Designing a minibinder against a Lachnospiraceae nucleotidyltransferase domain

The target is a nucleotidyltransferase domain-containing protein from Lachnospiraceae, possibly represented here by a single domain. Its sequence is: MKKGKTLDMMKLAKIKGEISMEEKDRRELDEIVQAITSVVEIEEIYLFGSFAYGTPTKDSDFDLYVVLVDGIERPLRAIQKMNMAIARMDIRSVDILADESERFHAKCTAMTLERTIYERGIKLYERNIQLSQSMA

The starting design is a helical minibinder of 85 residues: MKKTREFLDELYEEAKKMSPELGSLMGQAKEAFETIVKDARAAGKDNQFILRLLLSIIKQLLHDNKSPDARELLRQAEEFVKAQQ

Computed backbone of the complex, before any changes:
Amino acid sequence: MKKGKTLDMMKLAKIKGEISMEEKDRRELDEIVQAITSVVEIEEIYLFGSFAYGTPTKDSDFDLYVVLVDGIERPLRAIQKMNMAIARMDIRSVDILADESERFHAKCTAMTLERTIYERGIKLYERNIQLSQSMA
Amino acid sequence: MKKTREFLDELYEEAKKMSPELGSLMGQAKEAFETIVKDARAAGKDNQFILRLLLSIIKQLLHDNKSPDARELLRQAEEFVKAQQ
């Protein structure tokens, strides 16, 4: 039995944004990702905080970090647009942080929140991921 | 929203006393607030939504600054929003 097969399954689960949580929460996260990717240009979205590596409760917020495509718009404007996009949804509360891809990855080289998110967060979305490879 | 503008004015003046960086960040929060109010009301959103979005903006502006002063500014913003609910 080869260890590579086990590691591949764990990587595929992370790439798909699969998380150990209630089905309702998974559906809400999928809807949120669809909504915010429709209004801003995004490279990656990470789930962090209690849902990623803590013990979430029914009152816990979703904590999302949105890695933006460089040079399209300022993170503060993107934050406003994303919150407006999800405002009409009947979902649990969402906290969104954002930065451009270059700055996000630069911060990952030090002891930052971004490094923790990169290392321990759950990737919900990645630009250019080929879904047919993971489904087939 | 008159009380919220007064709070932001006070937060801005306090931040300026702490450092030029924090003053600049809270100035951006004040500027963003007027856009937030305009856009949220055009979309039919209530004051509770506006306050939550304001807090999200302040969290975004301060998340890179680990100083005790930045934490205090965030604490004050969180307390203000909670008191309005």

The site spans a target helix carrying L76, I79, Q80, N83, M84 and A87, the loop residue R88, a strand from D95 to D99, and nearby K107 and E114. The binder meets it mainly with its third helix. All structures and outcomes here come from computational prediction, and real binding may differ. Each mutant is built on and compared with the incumbent, the best design so far.

1. D39L+F49M+Q60I gives a far poorer predicted binder. Originally, binder F49 rests on target M84 and A87, D39 grazes M84, and Q60 lies against L76 and I79 while hydrogen bonding to the A98 backbone. The mutant cannot be placed reliably, so its contacts are unknown. Isoleucine cannot make that side-chain bond and methionine lacks the flat ring, but the blame cannot be divided.

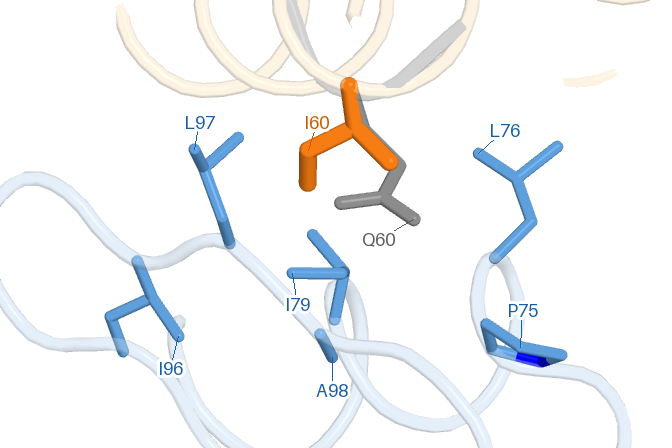
Q60I laid onto the earlier design's pose near target L76, I79 and A98, with the old side chain gray, the new one orange and target residues blue. Each close-up shows one of several predicted models, with close polar atoms joined by dashes; the description keeps to bonds found in a majority of the models.

2. With K59W, predicted affinity falls sharply. The binder's lysine forms a salt bridge with target D95, whereas tryptophan lies against target F48, D95 and L97. Binder S56 also gains a hydrogen bond to the target's I96 backbone. This single mutation suggests that extra contact cannot replace the charge pair, or that the ring is too bulky here.

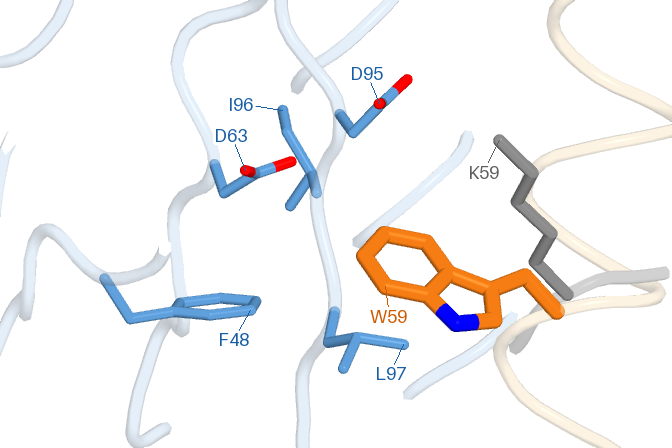
K59W with target F48, D95 and L97.

3. A40M+D64H is a much poorer predicted binder. In the incumbent, A40 only brushes target M84, and D64 pairs with target K107 despite the nearby acids D99 and E114. No dependable pose emerges for the mutant. Crowding by methionine or a poor fit of histidine are both possible, and neither is tested alone.

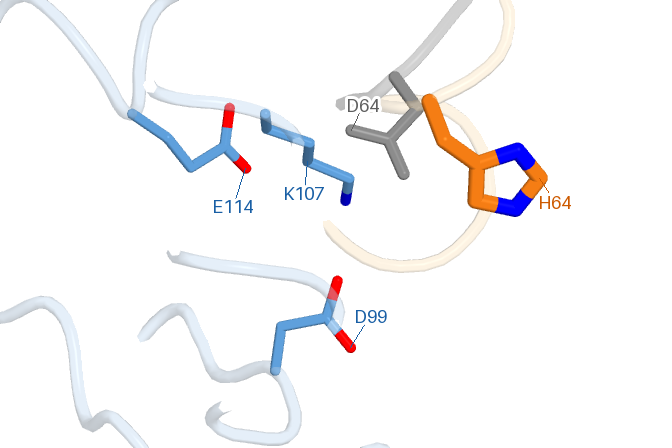
D64H with target D99, K107 and E114.

4. K45D+H63N+K66N lowers predicted affinity steeply. At binder position 45, aspartate turns a like-charge approach to target R88 into a salt bridge. N63 keeps the histidine's hydrogen bond to target E114 but loses its contact with L97, and N66 gives up the lysine's bond to the target's M111 backbone. The new salt bridge and added hydrogen bonds from binder D39 and S56 apparently fail to cover the losses.

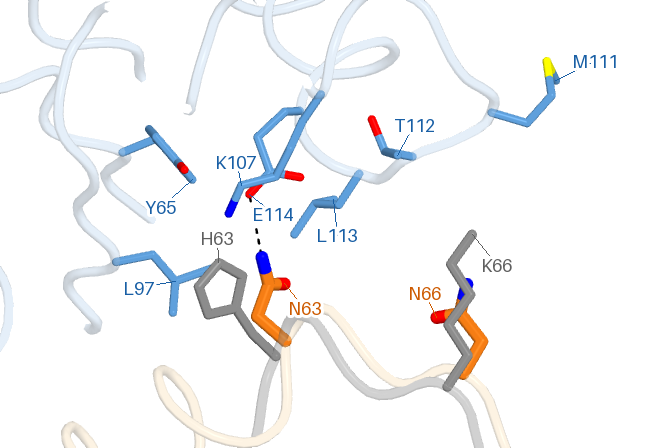
H63N and K66N with target L97, M111 and E114.

5. For I57K+Q60R, predicted affinity again falls a long way. Binder I57 and Q60 both cover target L76 and I79, and the mutant has no trustworthy pose. Long, charged side chains are plausibly costly to bury against this hydrophobic patch, though either mutation could dominate.

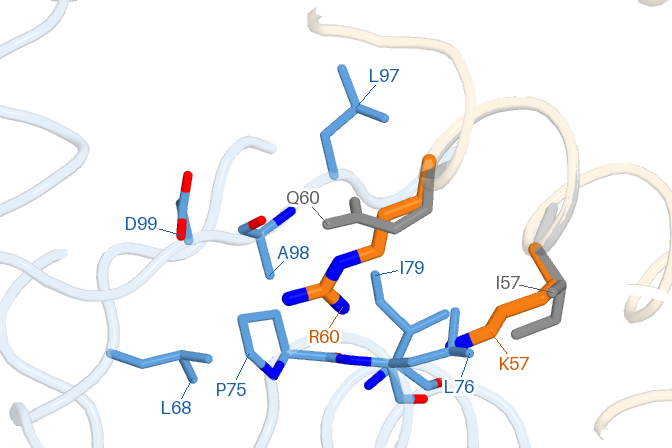
I57K and Q60R laid onto the earlier design's pose near target L76, I79 and A98.

6. K66L leaves predicted affinity about level, and the incumbent stays. Leucine loses the hydrogen bond to the target's M111 backbone and finds no lasting contact of its own. That bond seems dispensable, which turns suspicion in mutant 4 toward H63N or K45D.

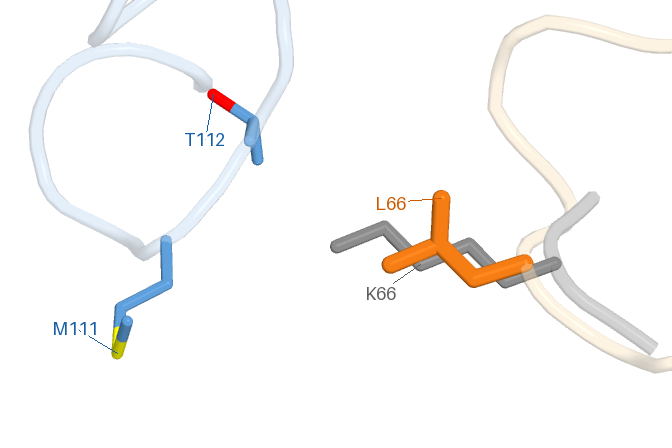
K66L with target M111 and T112.

7. Q28Y+L53T+D64R makes a far poorer predicted binder. Before the change, binder Q28 skims target R74 and L76, L53 sits against N83, and D64 pairs with K107. Arginine at 64 could be repelled by that target lysine, but the mutant's placement is too uncertain for contacts to explain the result.

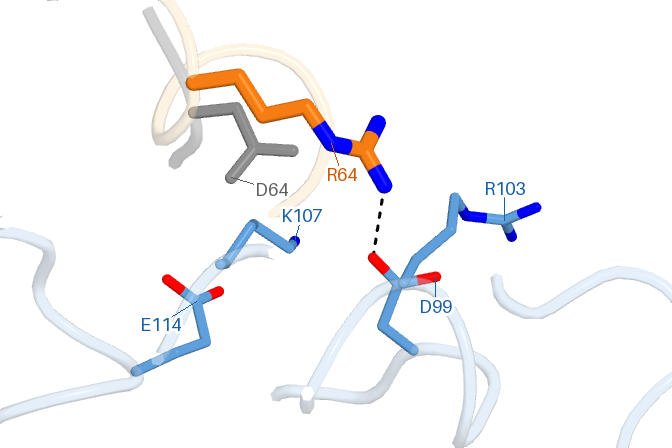
D64R with target D99, R103, K107 and E114.

8. With S56Q, predicted affinity rises, and the mutant becomes the incumbent. The binder's serine makes only glancing contact with target I79, N83 and I96. Glutamine lies against target D95 and hydrogen bonds to both that residue and the I96 backbone. Its length probably brings the amide within reach of the strand's polar groups.

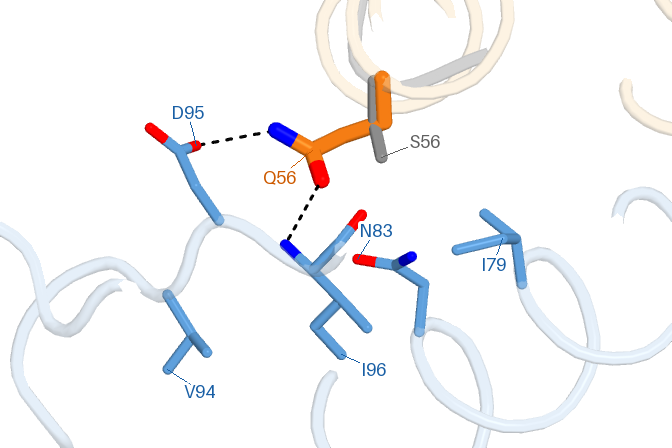
S56Q with target N83, D95 and I96.

9. Y12H+Q60N is a poorer predicted binder. Binder position 12 has no stable target contact with either side chain. The shorter N60 trades target L76 for L97, keeps I79, and bonds to the backbone of I96 as well as A98. Binder H63 meanwhile loses a hydrogen bond to target K107. These contacts do not clearly explain the decline, and Y12H could act through the binder's own fold.

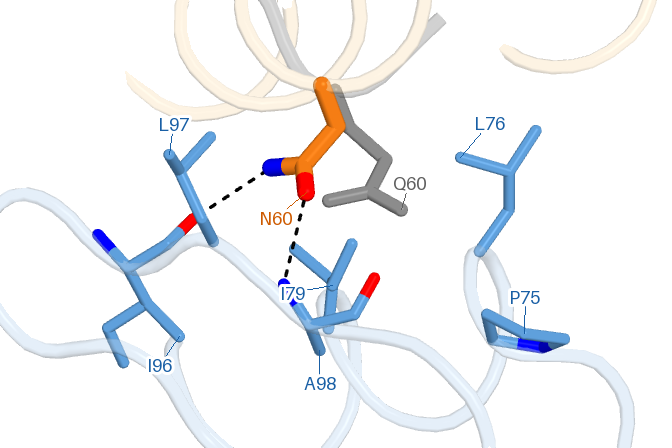
Q60N with target I79, I96, L97 and A98.

10. G23A+L53N+Q60N produces no real change in predicted affinity and is not kept. Binder position 23 stays off the interface, while N53 adds a hydrogen bond to target N83, which leucine only leans on. N60 again bonds to the target's I96 and A98 backbone, but binder Q56 loses its bonds to D95 and I96. Gains and losses may cancel, perhaps because Q56 and N60 compete for the same stretch of strand.

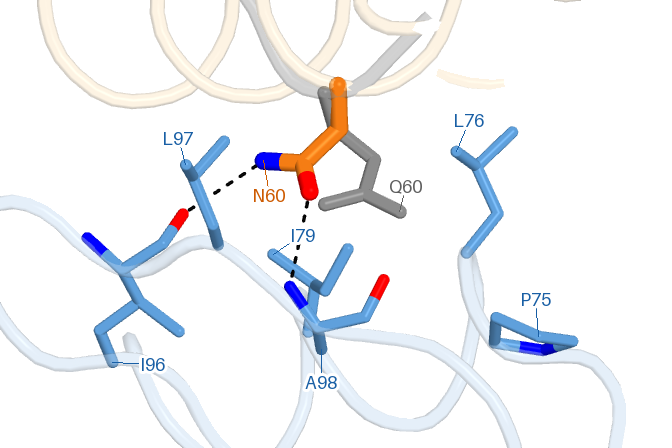
Q60N with target L76, I79, I96, L97 and A98.

11. K45L+L53N is a better predicted binder and takes over as incumbent. Where the binder's lysine hardly reaches target A87 and R88, leucine settles against M84, A87 and R88, removing a positive charge beside the arginine. N53 again hydrogen bonds to target N83. Elsewhere, the binder's A43 backbone bonds to target R88 and binder R52 pairs with target D61, though Q56 loses its bond to D95. Both mutations look chemically apt, and their shares cannot be separated.

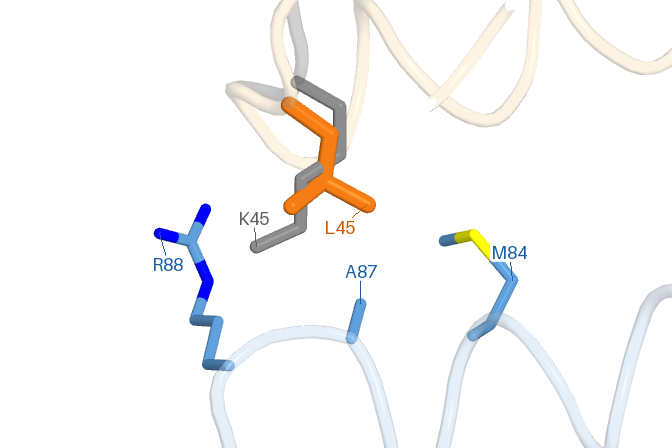
K45L with target M84, A87 and R88.

12. Predicted affinity falls with Q56H. In this incumbent, binder Q56 hydrogen bonds to target N83 and the backbone of V94 and I96. Histidine instead touches and bonds to D95, while binder R52 loses its salt bridges to target D61 and D95. The rigid ring seems a poor substitute within this polar network.

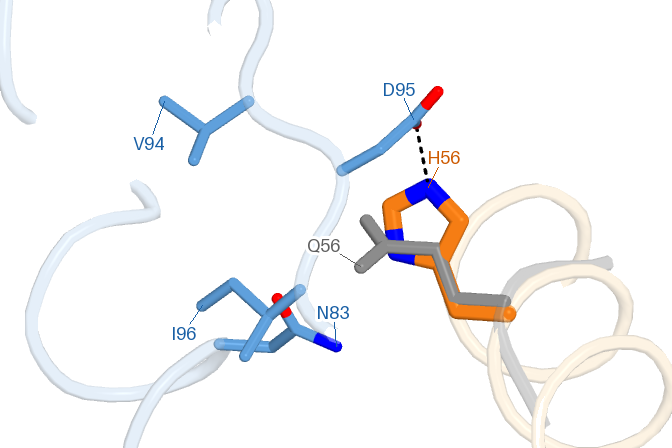
Q56H with target N83, V94, D95 and I96.

13. Q56S+Q60N+E79A raises predicted affinity, and all three mutations are carried forward. The restored binder S56 keeps the bond to target N83 but releases the strand, where N60 now bonds to the I96 and A98 backbone and contacts I79 and L97. Binder I57 gains contact with target I79 and Q80, R52 loses its salt bridges, and binder position 79 stays off the interface. Given mutants 9 and 10, N60 may work best beside a small residue at 56, although an indirect effect of E79A remains possible.

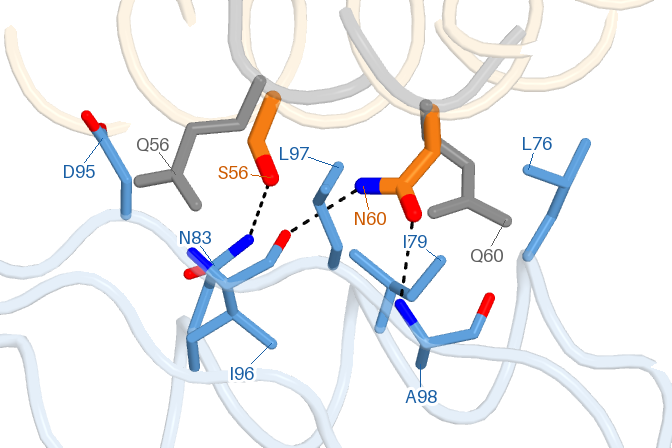
Q56S and Q60N with target N83, I96, L97 and A98.

14. Q28N+D39Y+F49K yields a poorer predicted binder. Binder position 28 remains marginal to target L76. Y39 still touches target M84 but forfeits the aspartate's salt bridge with R77. K49 swaps the ring's contact with target N83, M84 and A87 for a hydrogen bond to the A87 backbone. Either loss could matter, and renewed salt bridges from binder R52 do not rescue the mutant.

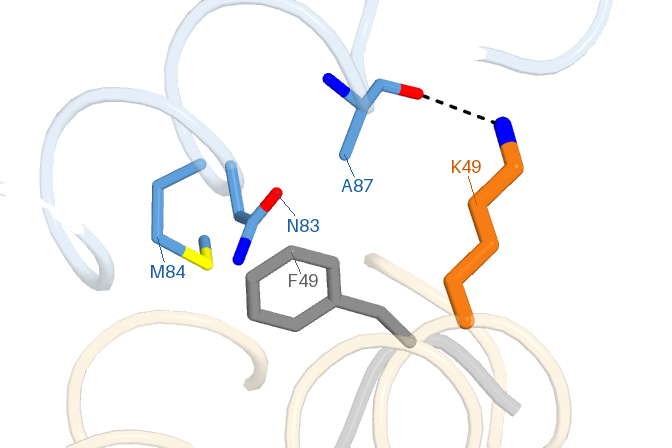
F49K with target N83, M84 and A87.

15. Under N60H, predicted affinity falls. Histidine touches target L76, I79, L97 and A98 but makes neither of the asparagine's backbone hydrogen bonds. Binder D64 also loses a salt bridge with target R103. Bonding to the strand appears more valuable here than broader contact.

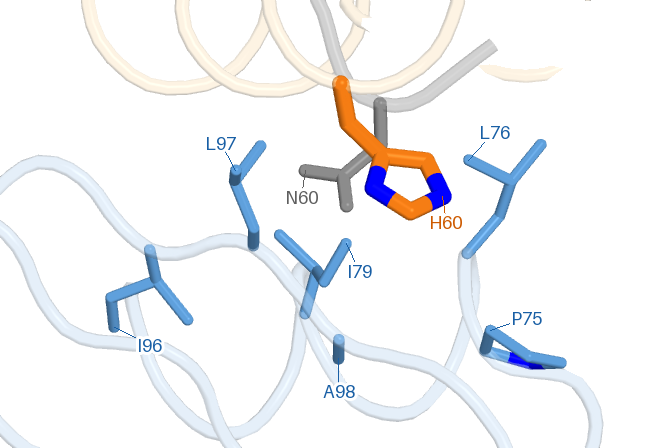
N60H with target L76, I79, I96, L97 and A98.

16. L45Q is a poorer predicted binder. Glutamine only grazes target M84, A87 and R88, against which the binder's leucine fits closely. Like lysine, it leaves room for little more than a passing contact, suggesting that the hydrophobic fit of L45 matters beyond simply removing a charge.

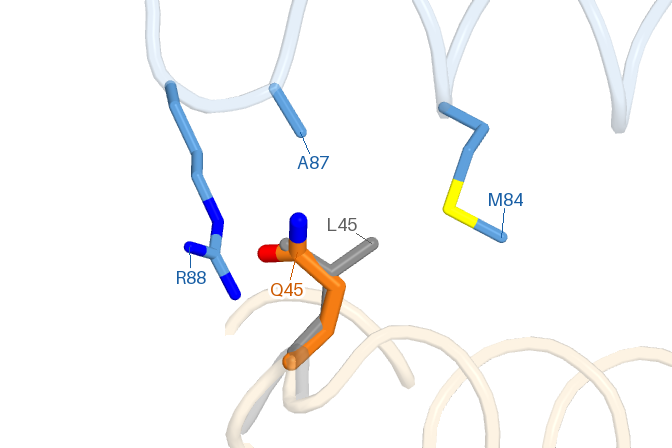
L45Q with target M84, A87 and R88.

17. E14L+D64G leaves predicted affinity essentially unchanged, so the incumbent stands. Binder position 14 is away from the target. Glycine at 64 gives up salt bridges to target R103 and K107, but also ends the aspartate's approach to D99 and E114. Attraction and repulsion may roughly balance, so a lost salt bridge alone is unlikely to explain mutants 3 and 7.

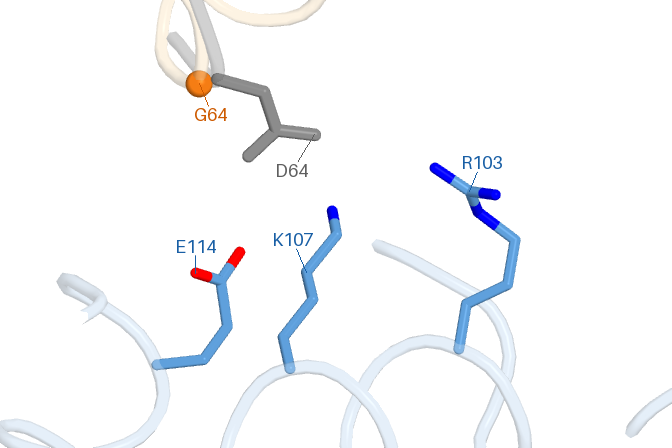
D64G with target R103, K107 and E114.

The best design overall is mutant 13, which differs from the start by K45L+L53N+Q60N+E79A. It is a far better predicted binder than the starting design, and its interface is modelled with confidence. Its sequence is: MKKTREFLDELYEEAKKMSPELGSLMGQAKEAFETIVKDARAAGLDNQFILRNLLSIIKNLLHDNKSPDARELLRQAEAFVKAQQ

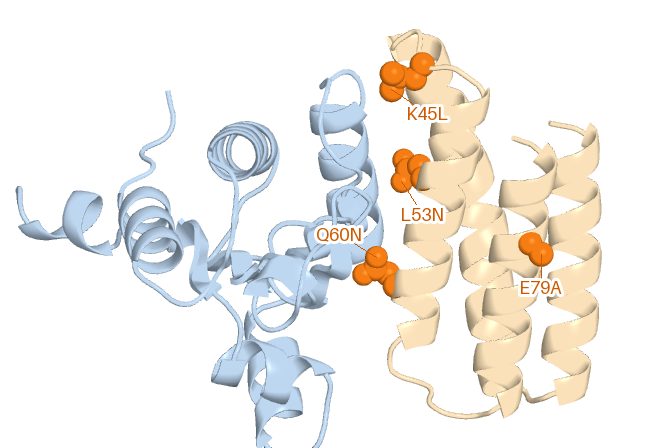
The final complex, with the target pale blue, the binder pale orange and side chains that differ from the start as orange spheres.

Against this target, the predictions favor hydrophobic cover on the helix: binder L45 and F49 over target M84 and A87, and binder I57 and L61 at the patch around target L76. They also favor compact polar side chains, with binder N53 and S56 bonding to target N83, and N60 to the backbone of I96 and A98. Binder K59 is best kept opposite target D95. Binder D39, paired with target R77, and H63, against L97 and E114, are worth retaining too, although they are only changed alongside other residues.

The predictions argue against tryptophan at binder position 59, histidine at 56 or 60, a polar residue at 45 and, less certainly, positive charges at 49, 57 or 60. Positions 64 and 66 appear to tolerate glycine and leucine respectively. Positions 56 and 60 are best chosen together, since both can reach the same target strand.